Minibinder edits against a putative adenylate kinase

The target was a putative adenylate kinase from a Candidatus Bathyarchaeota archaeon.

Target sequence: MEKRVYIFTGVPGVGKTSAAVRLAERLDASYVNLSTLVIEKNLYSSKDEANDAFEVDVEKAYPVIKHLIESSNRTLVIDGHLASDIVDRESASLVFVLRRAPWILKSELEVRGYSKEKVRENIEAELIGVCLTDAIRVFGANRVCEIDTTSKSIDMIVEEALSMIHGERRCLSSVVDWLALADPEWLRSI

Starting binder: MKLSQEERKELIISMQEIEKELRKSGENNEEKILELKIEYIEKMGDYDPSLKRYIFLGDDDDD

Co-folded model of the target and the binder:
Amino acid sequence: MEKRVYIFTGVPGVGKTSAAVRLAERLDASYVNLSTLVIEKNLYSSKDEANDAFEVDVEKAYPVIKHLIESSNRTLVIDGHLASDIVDRESASLVFVLRRAPWILKSELEVRGYSKEKVRENIEAELIGVCLTDAIRVFGANRVCEIDTTSKSIDMIVEEALSMIHGERRCLSSVVDWLALADPEWLRSI
Amino acid sequence: MKLSQEERKELIISMQEIEKELRKSGENNEEKILELKIEYIEKMGDYDPSLKRYIFLGDDDDD
């Protein structure tokens, strides 16, 4: 079986890590979390203590990730929105962009205890489709598989991804447009 | 330069209105709508490469 590289991306709360871990199990593939790798290998240039965040050093991270992919004999499932910045575009087989309705995502992130500002930033990013747009720009629309995760279990999401990998379901990059669906009054309230 | 919360809201509402016009009469304008979204992401500053390259602790789905 030829080695493949599958990427999961999306805003926090869409299920990308749980889906990526489960897909890696189903494929007997290696799971790679980009955020964990960056932190553990010190592939960042600074820490923003006000936001509890790390600024990734792309020049350090890119060759490390490239080597990881090139040296692997196994299929990889790579998890993280950073993939658009630090994964070589020619390495990706399919890029799964997980989407979730912003009005559902808002309440889920609030339950997690995110600050109001952090909730707003993430629901705005999902509303506009920042992760989807980034993936299309970097990897090309023909490699991007959009999955709407709203009201779906992790098992359902993974079955959709497997169906796309096996050619049983079409891989599309125009599945949902939250901005077109959003209630104008809701937009004003957020 | 970071946009204020109110400035970001106005751009999002404006983007929704323009997209609505592009979808008028049921025509498929997916490429134009994608180009619109890219332009607005750049204007909002969310696409600043340095800002998008941050890892926020607890942002993974298993937080």
């Amino acid at each position: 079986m030829e080695k493949r590289v599958y990427i999961f991306t999306g805003v926090p709360g869409v299920g990308k890590t749980s889906a990526a871990v489960r897909l890696a199990e189903r494929l007997d593939a290696s799971y790679v979390n980009l955020s964990t790798l960056v932190i553990e290998k010190n592939l960042y240039s600074s820490k923003d203590e006000a936001n509890d965040a790390f600024e990734v050093d792309v020049e350090k991270a890119y060759p490390v990730i490239k080597h990881l992919i090139e040296s692997s004999n196994r299929t990889l499932v790579i998890d993280g929105h950073l993939a658009s910045d630090i994964v070589d575009r020619e390495s990706a087989s399919l890029v799964f962009v997980l989407r979730r309705a912003p009005w559902i995502l808002k309440s889920e992130l609030e339950v997690r205890g995110y600050s109001k500002e952090k909730v707003r930033e993430n629901i705005e990013a999902e509303l506009i489709g920042v992760c989807l747009t980034d993936a299309i720009r970097v990897f090309g629309a023909n490699r991007v598989c959009e999955i709407d995760t709203t009201s779906k279990s992790i098992d359902m999401i993974v079955e959709e991804a497997l169906s796309m990998i096996h050619g049983e379901r079409r891989c599309l990059s125009s599945v949902v447009d939250w901005l077109a669906l959003a209630d104008p009054e809701w937009l004003r309230s957020i | 330069m970071k946009l204020s919360q109110e400035e970001r809201k106005e751009l999002i509402i404006s983007m929704q209105e323009i997209e609505k016009e592009l979808r008028k009469s049921g025509e498929n304008n997916e490429e134009k709508i994608l180009e619109l979204k890219i332009e607005y992401i750049e204007k909002m500053g969310d696409y600043d490469p340095s800002l998008k390259r941050y890892i926020f602790l607890g942002d993974d789905d298993d937080d």

All structures and all gains, losses and ties described here were computed, not measured.

The first step was Q5K/E42N. Binder Q5, in helix 1, had rested on target R120, and E42, in helix 2, had formed a salt bridge with target R137. Predicted affinity was essentially unchanged, and the starting design remained the baseline. K5 still lay on R120 while N42 only grazed R137, so that bridge appeared dispensable.

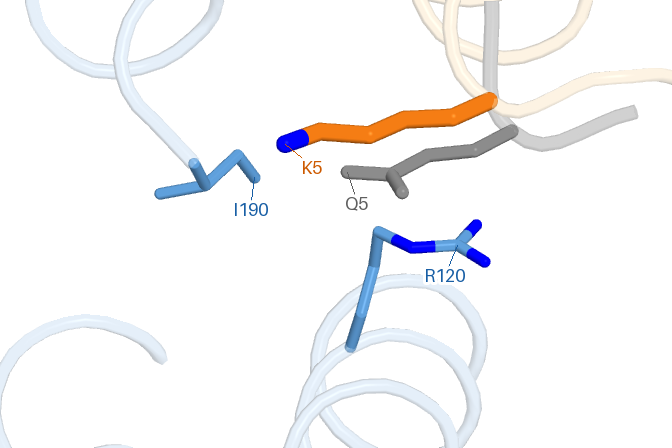
Q5K near target R120 and I190, with the old side chain gray, the new one orange and target residues blue. Throughout, dashed lines are the polar contacts of just the one model drawn; the text counts only contacts that most of the models share.

Next came M15R/F56I. M15, in helix 1, had packed against target I128 and L179, and F56, in the binder's strand, against target A53 and K118. The pair was computed to be strongly unfavorable and was dropped. No reliable pose emerged. A charge on that hydrophobic patch could have been costly, but so could losing the aromatic ring.

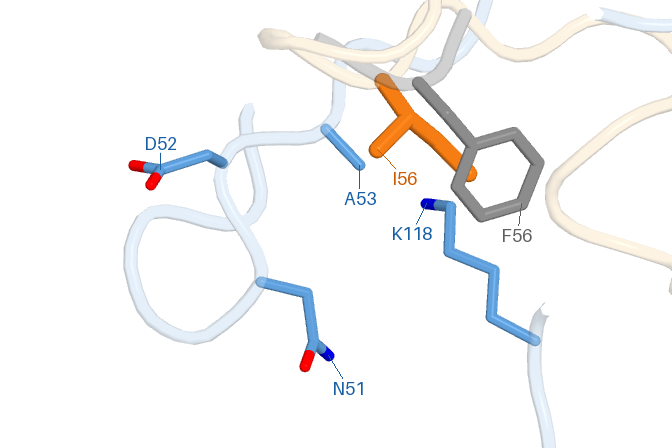
F56I near target N51, D52, A53 and K118.

Y47W/D61Y changed two loop residues. Y47 had hydrogen-bonded to target R137, and D61 to the backbone of target G13, K16 and T17. Predicted affinity held level, so the baseline stayed. W47 made no lasting contact and Y61 merely brushed target T17 and R112, suggesting that neither original side chain was essential.

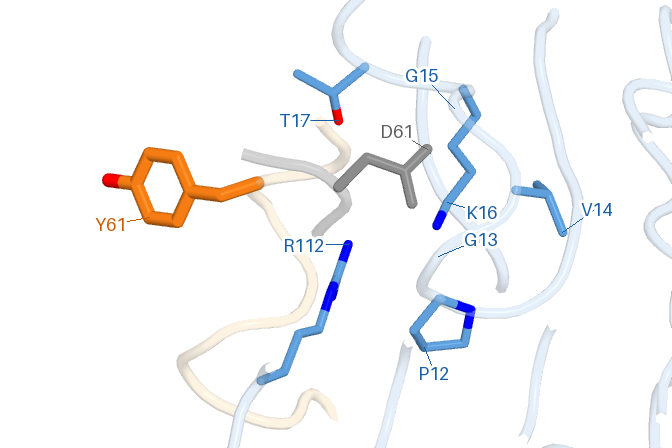
D61Y beside target P12 through T17 and R112.

In Q5A/Q16L/F56I/G58D, the edits replaced Q5 on target R120, Q16 with its hydrogen bonds to the target's L179 and A182 backbone, F56 on target A53 and K118, and G58, which skimmed target R112 and Y114. This was a poorer predicted binder and was set aside. L16 kept only packing contacts. The strand shifted, putting I56 on target S35, V38, V56 and L82, and D58 beside the like-charged target D52. Any of these changes might have contributed.

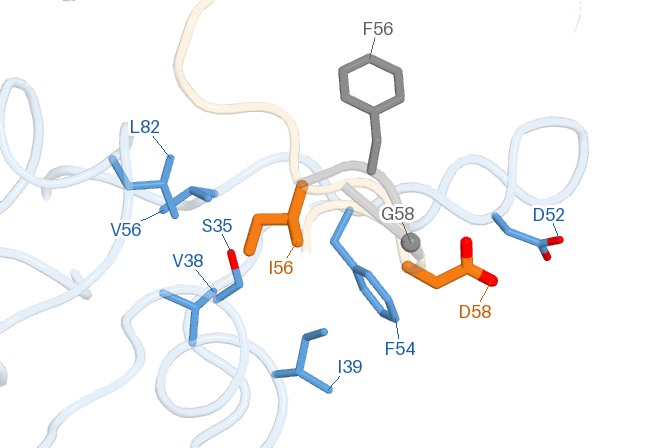
F56I and G58D with target S35, V38, I39, D52, F54, V56 and L82.

The following step was R53V/D63P. Loop residue R53 had paired backbones with target V56, and terminal D63 had formed a salt bridge with target R112. The computed effect was neutral, and neither edit was kept. P63 lost the bridge, while V53 preserved the pairing, which needs no particular side chain.

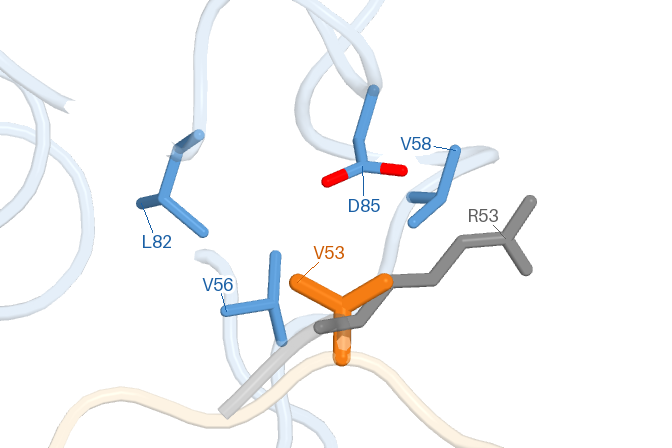
R53V near target V56, V58, L82 and D85.

E19Y/I55F altered E19, in helix 1 near the like-charged target D177, and strand residue I55, which lay on target S35, V38, V56 and L82. Predicted affinity fell, leaving the baseline in place. Y19 hydrogen-bonded to D177 and F55 reached target I39, but binder K37 and K52 lost their salt bridges. The larger rings may have disturbed the fit despite their added contacts.

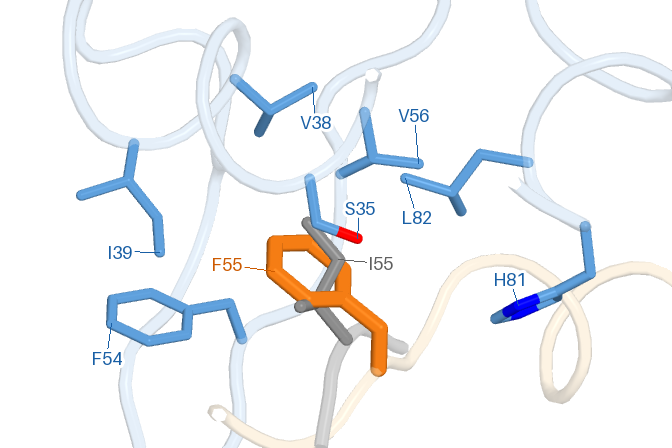
I55F among target S35, V38, I39, F54, V56, H81 and L82.

With I38L/K52D, the edits fell on helix 2 residue I38, against target T133 and R137, and loop residue K52, salt-bridged to target D85 and D134. The variant tied with the baseline in predicted affinity and was not adopted. L38 packed much as before and binder D52 had no persistent partner, so the lysine's bridges seemed to add little.

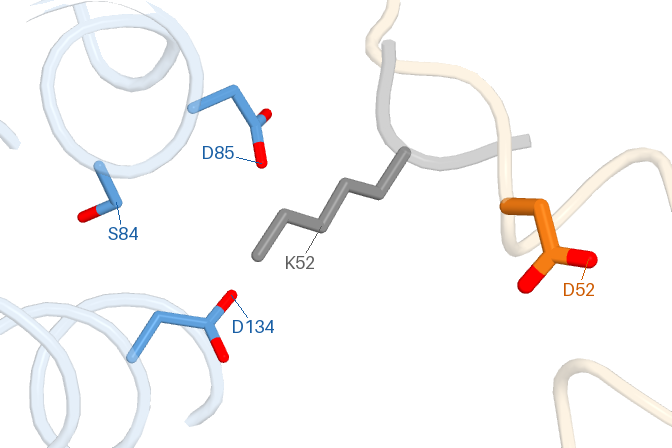
K52D near target S84, D85 and D134.

I13V/D62Y replaced I13, in helix 1 at the edge of target R188, and tail residue D62, which had no stable contact. Predicted affinity hardly moved, and the baseline stood. V13 met target L187 and Y62 met target T17, contacts perhaps too peripheral to matter.

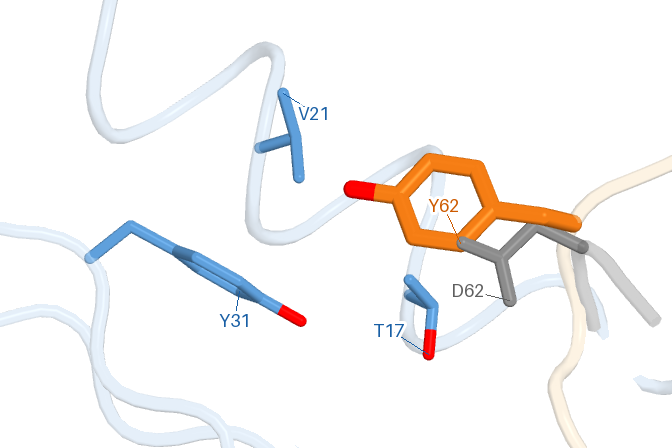
D62Y near target T17, V21 and Y31.

K52H/D61I revisited the K52 bridges to target D85 and D134 and the D61 hydrogen bonds to the target's G13 loop. The pair was computed to be neutral and was not retained. Both new side chains touched the target only lightly, again implying that those polar contacts were expendable.

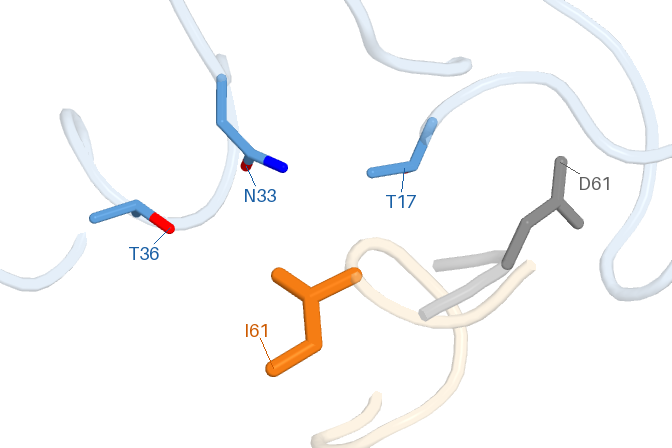
D61I near target T17, N33 and T36, with the old binder overlaid on the new pose.

Y47W/R53F changed the tyrosine bonded to target R137 and the arginine lying on target V58. No shift in affinity was predicted, and the baseline was kept. W47 again lacked a steady partner. F53 rested on target V58 and D85 and kept the backbone pairing with target V56, probably the more important feature.

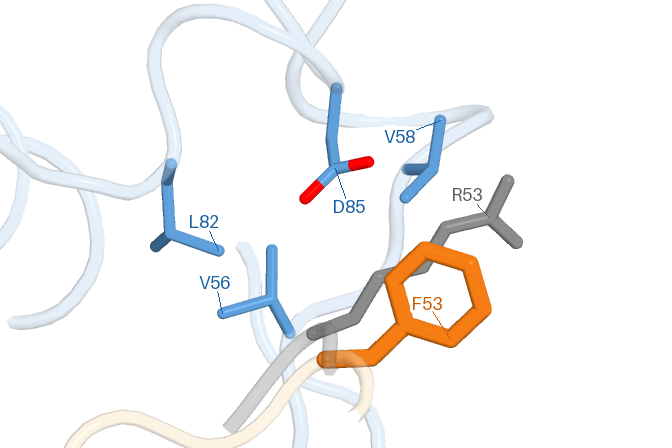
R53F near target V56, V58, L82 and D85.

The next step was K37L/S50N/D62T/D63E. K37, in helix 2, had formed a salt bridge with target D177, and D63 with target R112, while S50 and D62 had no regular partners. Predicted affinity fell sharply, and the edits were discarded. Both bridges disappeared, and L37 only grazed target I128 and L179. Since D63P had been tolerated, K37L was the likelier cause, though it was not tested alone.

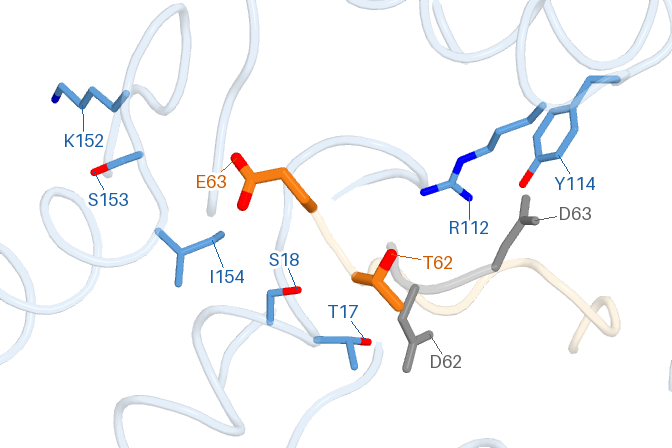
D62T and D63E near target T17, S18, R112, Y114 and K152 through I154.

D48L/S50A/R53G/D62N changed D48, S50 and D62, none in steady contact with the target, and R53, paired with target V56. The set was expected to enhance affinity and became the baseline. L48 lightly touched target E121, A125 and V130, G53 kept the pairing, and binder D60 gained a salt bridge to target K16. Removing an acid near E121 or freeing the loop with glycine may have helped, but no edit could be credited individually.

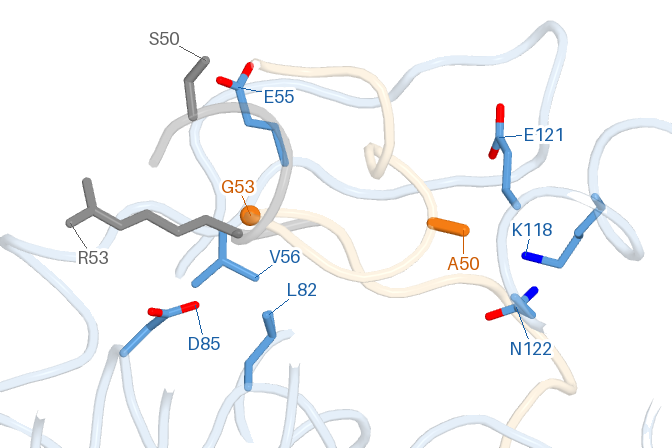
R53G and S50A near target E55, V56, L82, D85, K118, E121 and N122.

E19L/K37R edited two residues facing target D177: the like-charged E19 and the salt-bridged K37. Predicted affinity rose, and both edits joined the baseline. L19 packed on target D177, L179 and A180, while R37 maintained the bridge. Relieving repulsion while keeping a positive partner for D177 was a plausible explanation. Y19 had also removed the acid, but it came with I55F and the bridge was lost.

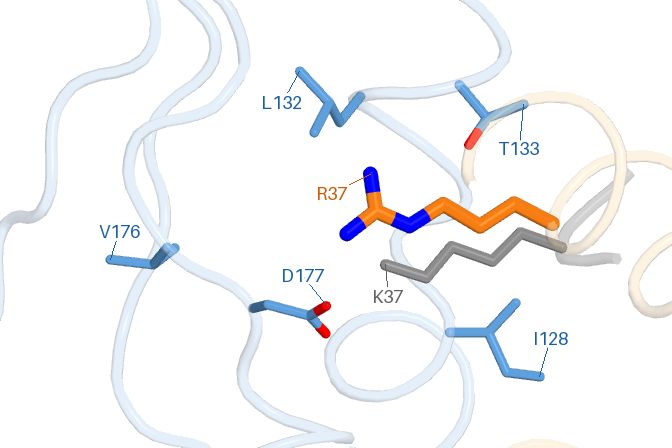
K37R near target I128, L132, T133, V176 and D177.

I12F/Q16D followed in helix 1, where I12 had packed on target E124 and L187 and Q16 had bonded to the backbone of target L179 and A182. The result was a much poorer predicted binder and was not carried forward. F12 reached target L127, I128 and L179, but D16 lost the hydrogen bonds, and binder L19 slipped off target D177 and A180. Aspartate cannot donate to backbone carbonyls as glutamine can, and the ring may also have displaced the helix.

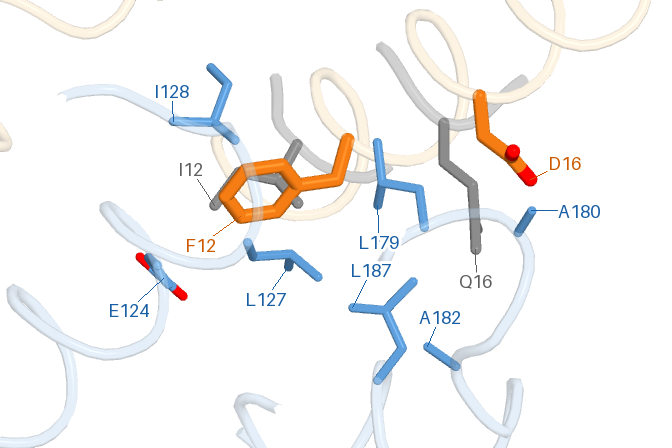
I12F and Q16D with target E124, L127, I128, L179, A180, A182 and L187.

In Q5N/I41T/G53H/F56Y, Q5 had bonded to target R120, helix 2 residue I41 had covered target I128, V130 and T133, G53 had paired with target V56, and F56 had lain on target A53 and K118. The combination was expected to reduce affinity, so the baseline stayed. N5 kept its bond and H53 added one to target D85, but T41 retained only V130 and Y56 only A53. Lost nonpolar packing probably outweighed the gain.

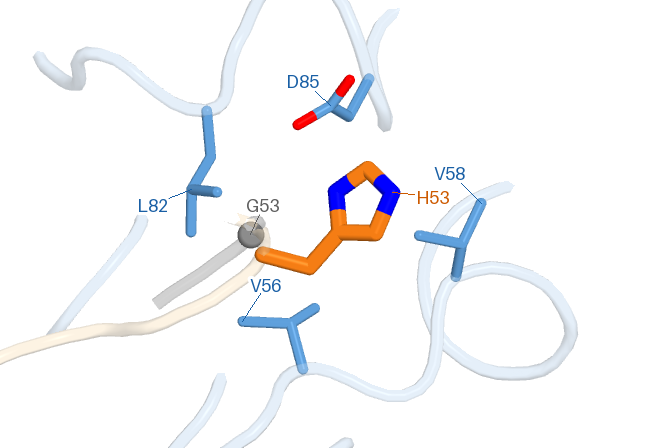
G53H near target V56, V58, L82 and D85.

Q5K/L51V replaced Q5, bonded to target R120, and loop residue L51, on target V130. Predicted affinity stayed about the same, and the edits were left out. K5 lost the bond and sat beside a like charge, while V51 touched target A125 and V130. Both sites appeared tolerant.

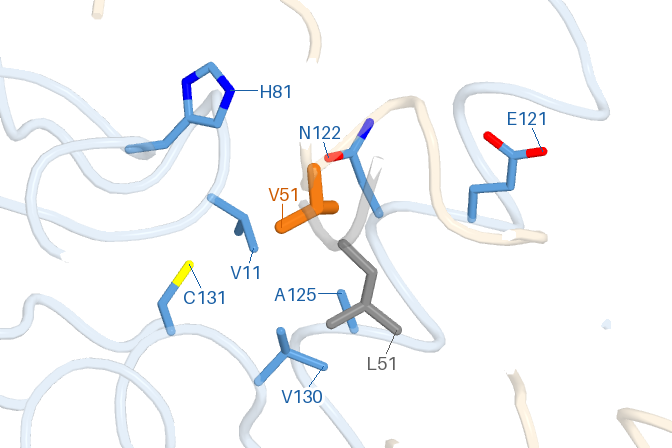
L51V near target H81, E121, A125 and V130, with the old binder overlaid on the new pose.

The best design carried E19L/K37R/D48L/S50A/R53G/D62N. It was a far better predicted binder than the start, with a confidently modelled interface.

Final binder: MKLSQEERKELIISMQEILKELRKSGENNEEKILELRIEYIEKMGDYLPALKGYIFLGDDDND

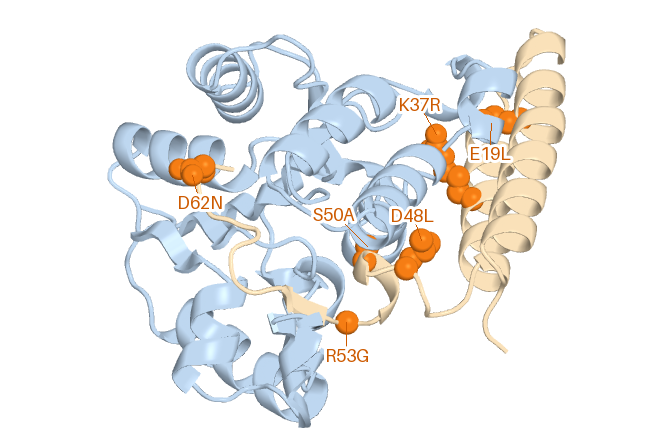
The final complex, with the target pale blue, the binder pale orange and the changed side chains as orange spheres.

The predictions favored nonpolar helix residues, binder I12, M15, L19 and I41, over the target surface around I128, V130, L179 and L187. They also favored glutamine at binder 16 for the target's backbone, and a positive residue at 37 with no acid at 19 facing target D177. Along target D52 to V56, they favored a backbone-paired binder strand carrying I55 and F56. The acidic tail met target K16, R112 and K118, although binder 61 and 63 each tolerated substitution, as did 5, 47 and 52.

The predictions argued against charge at binder 15 or 16, losing the positive charge at 37, larger rings at 12 or 55, a polar residue at 41, and replacing F56. Each of these was tried only alongside other edits, so its individual cost remained uncertain.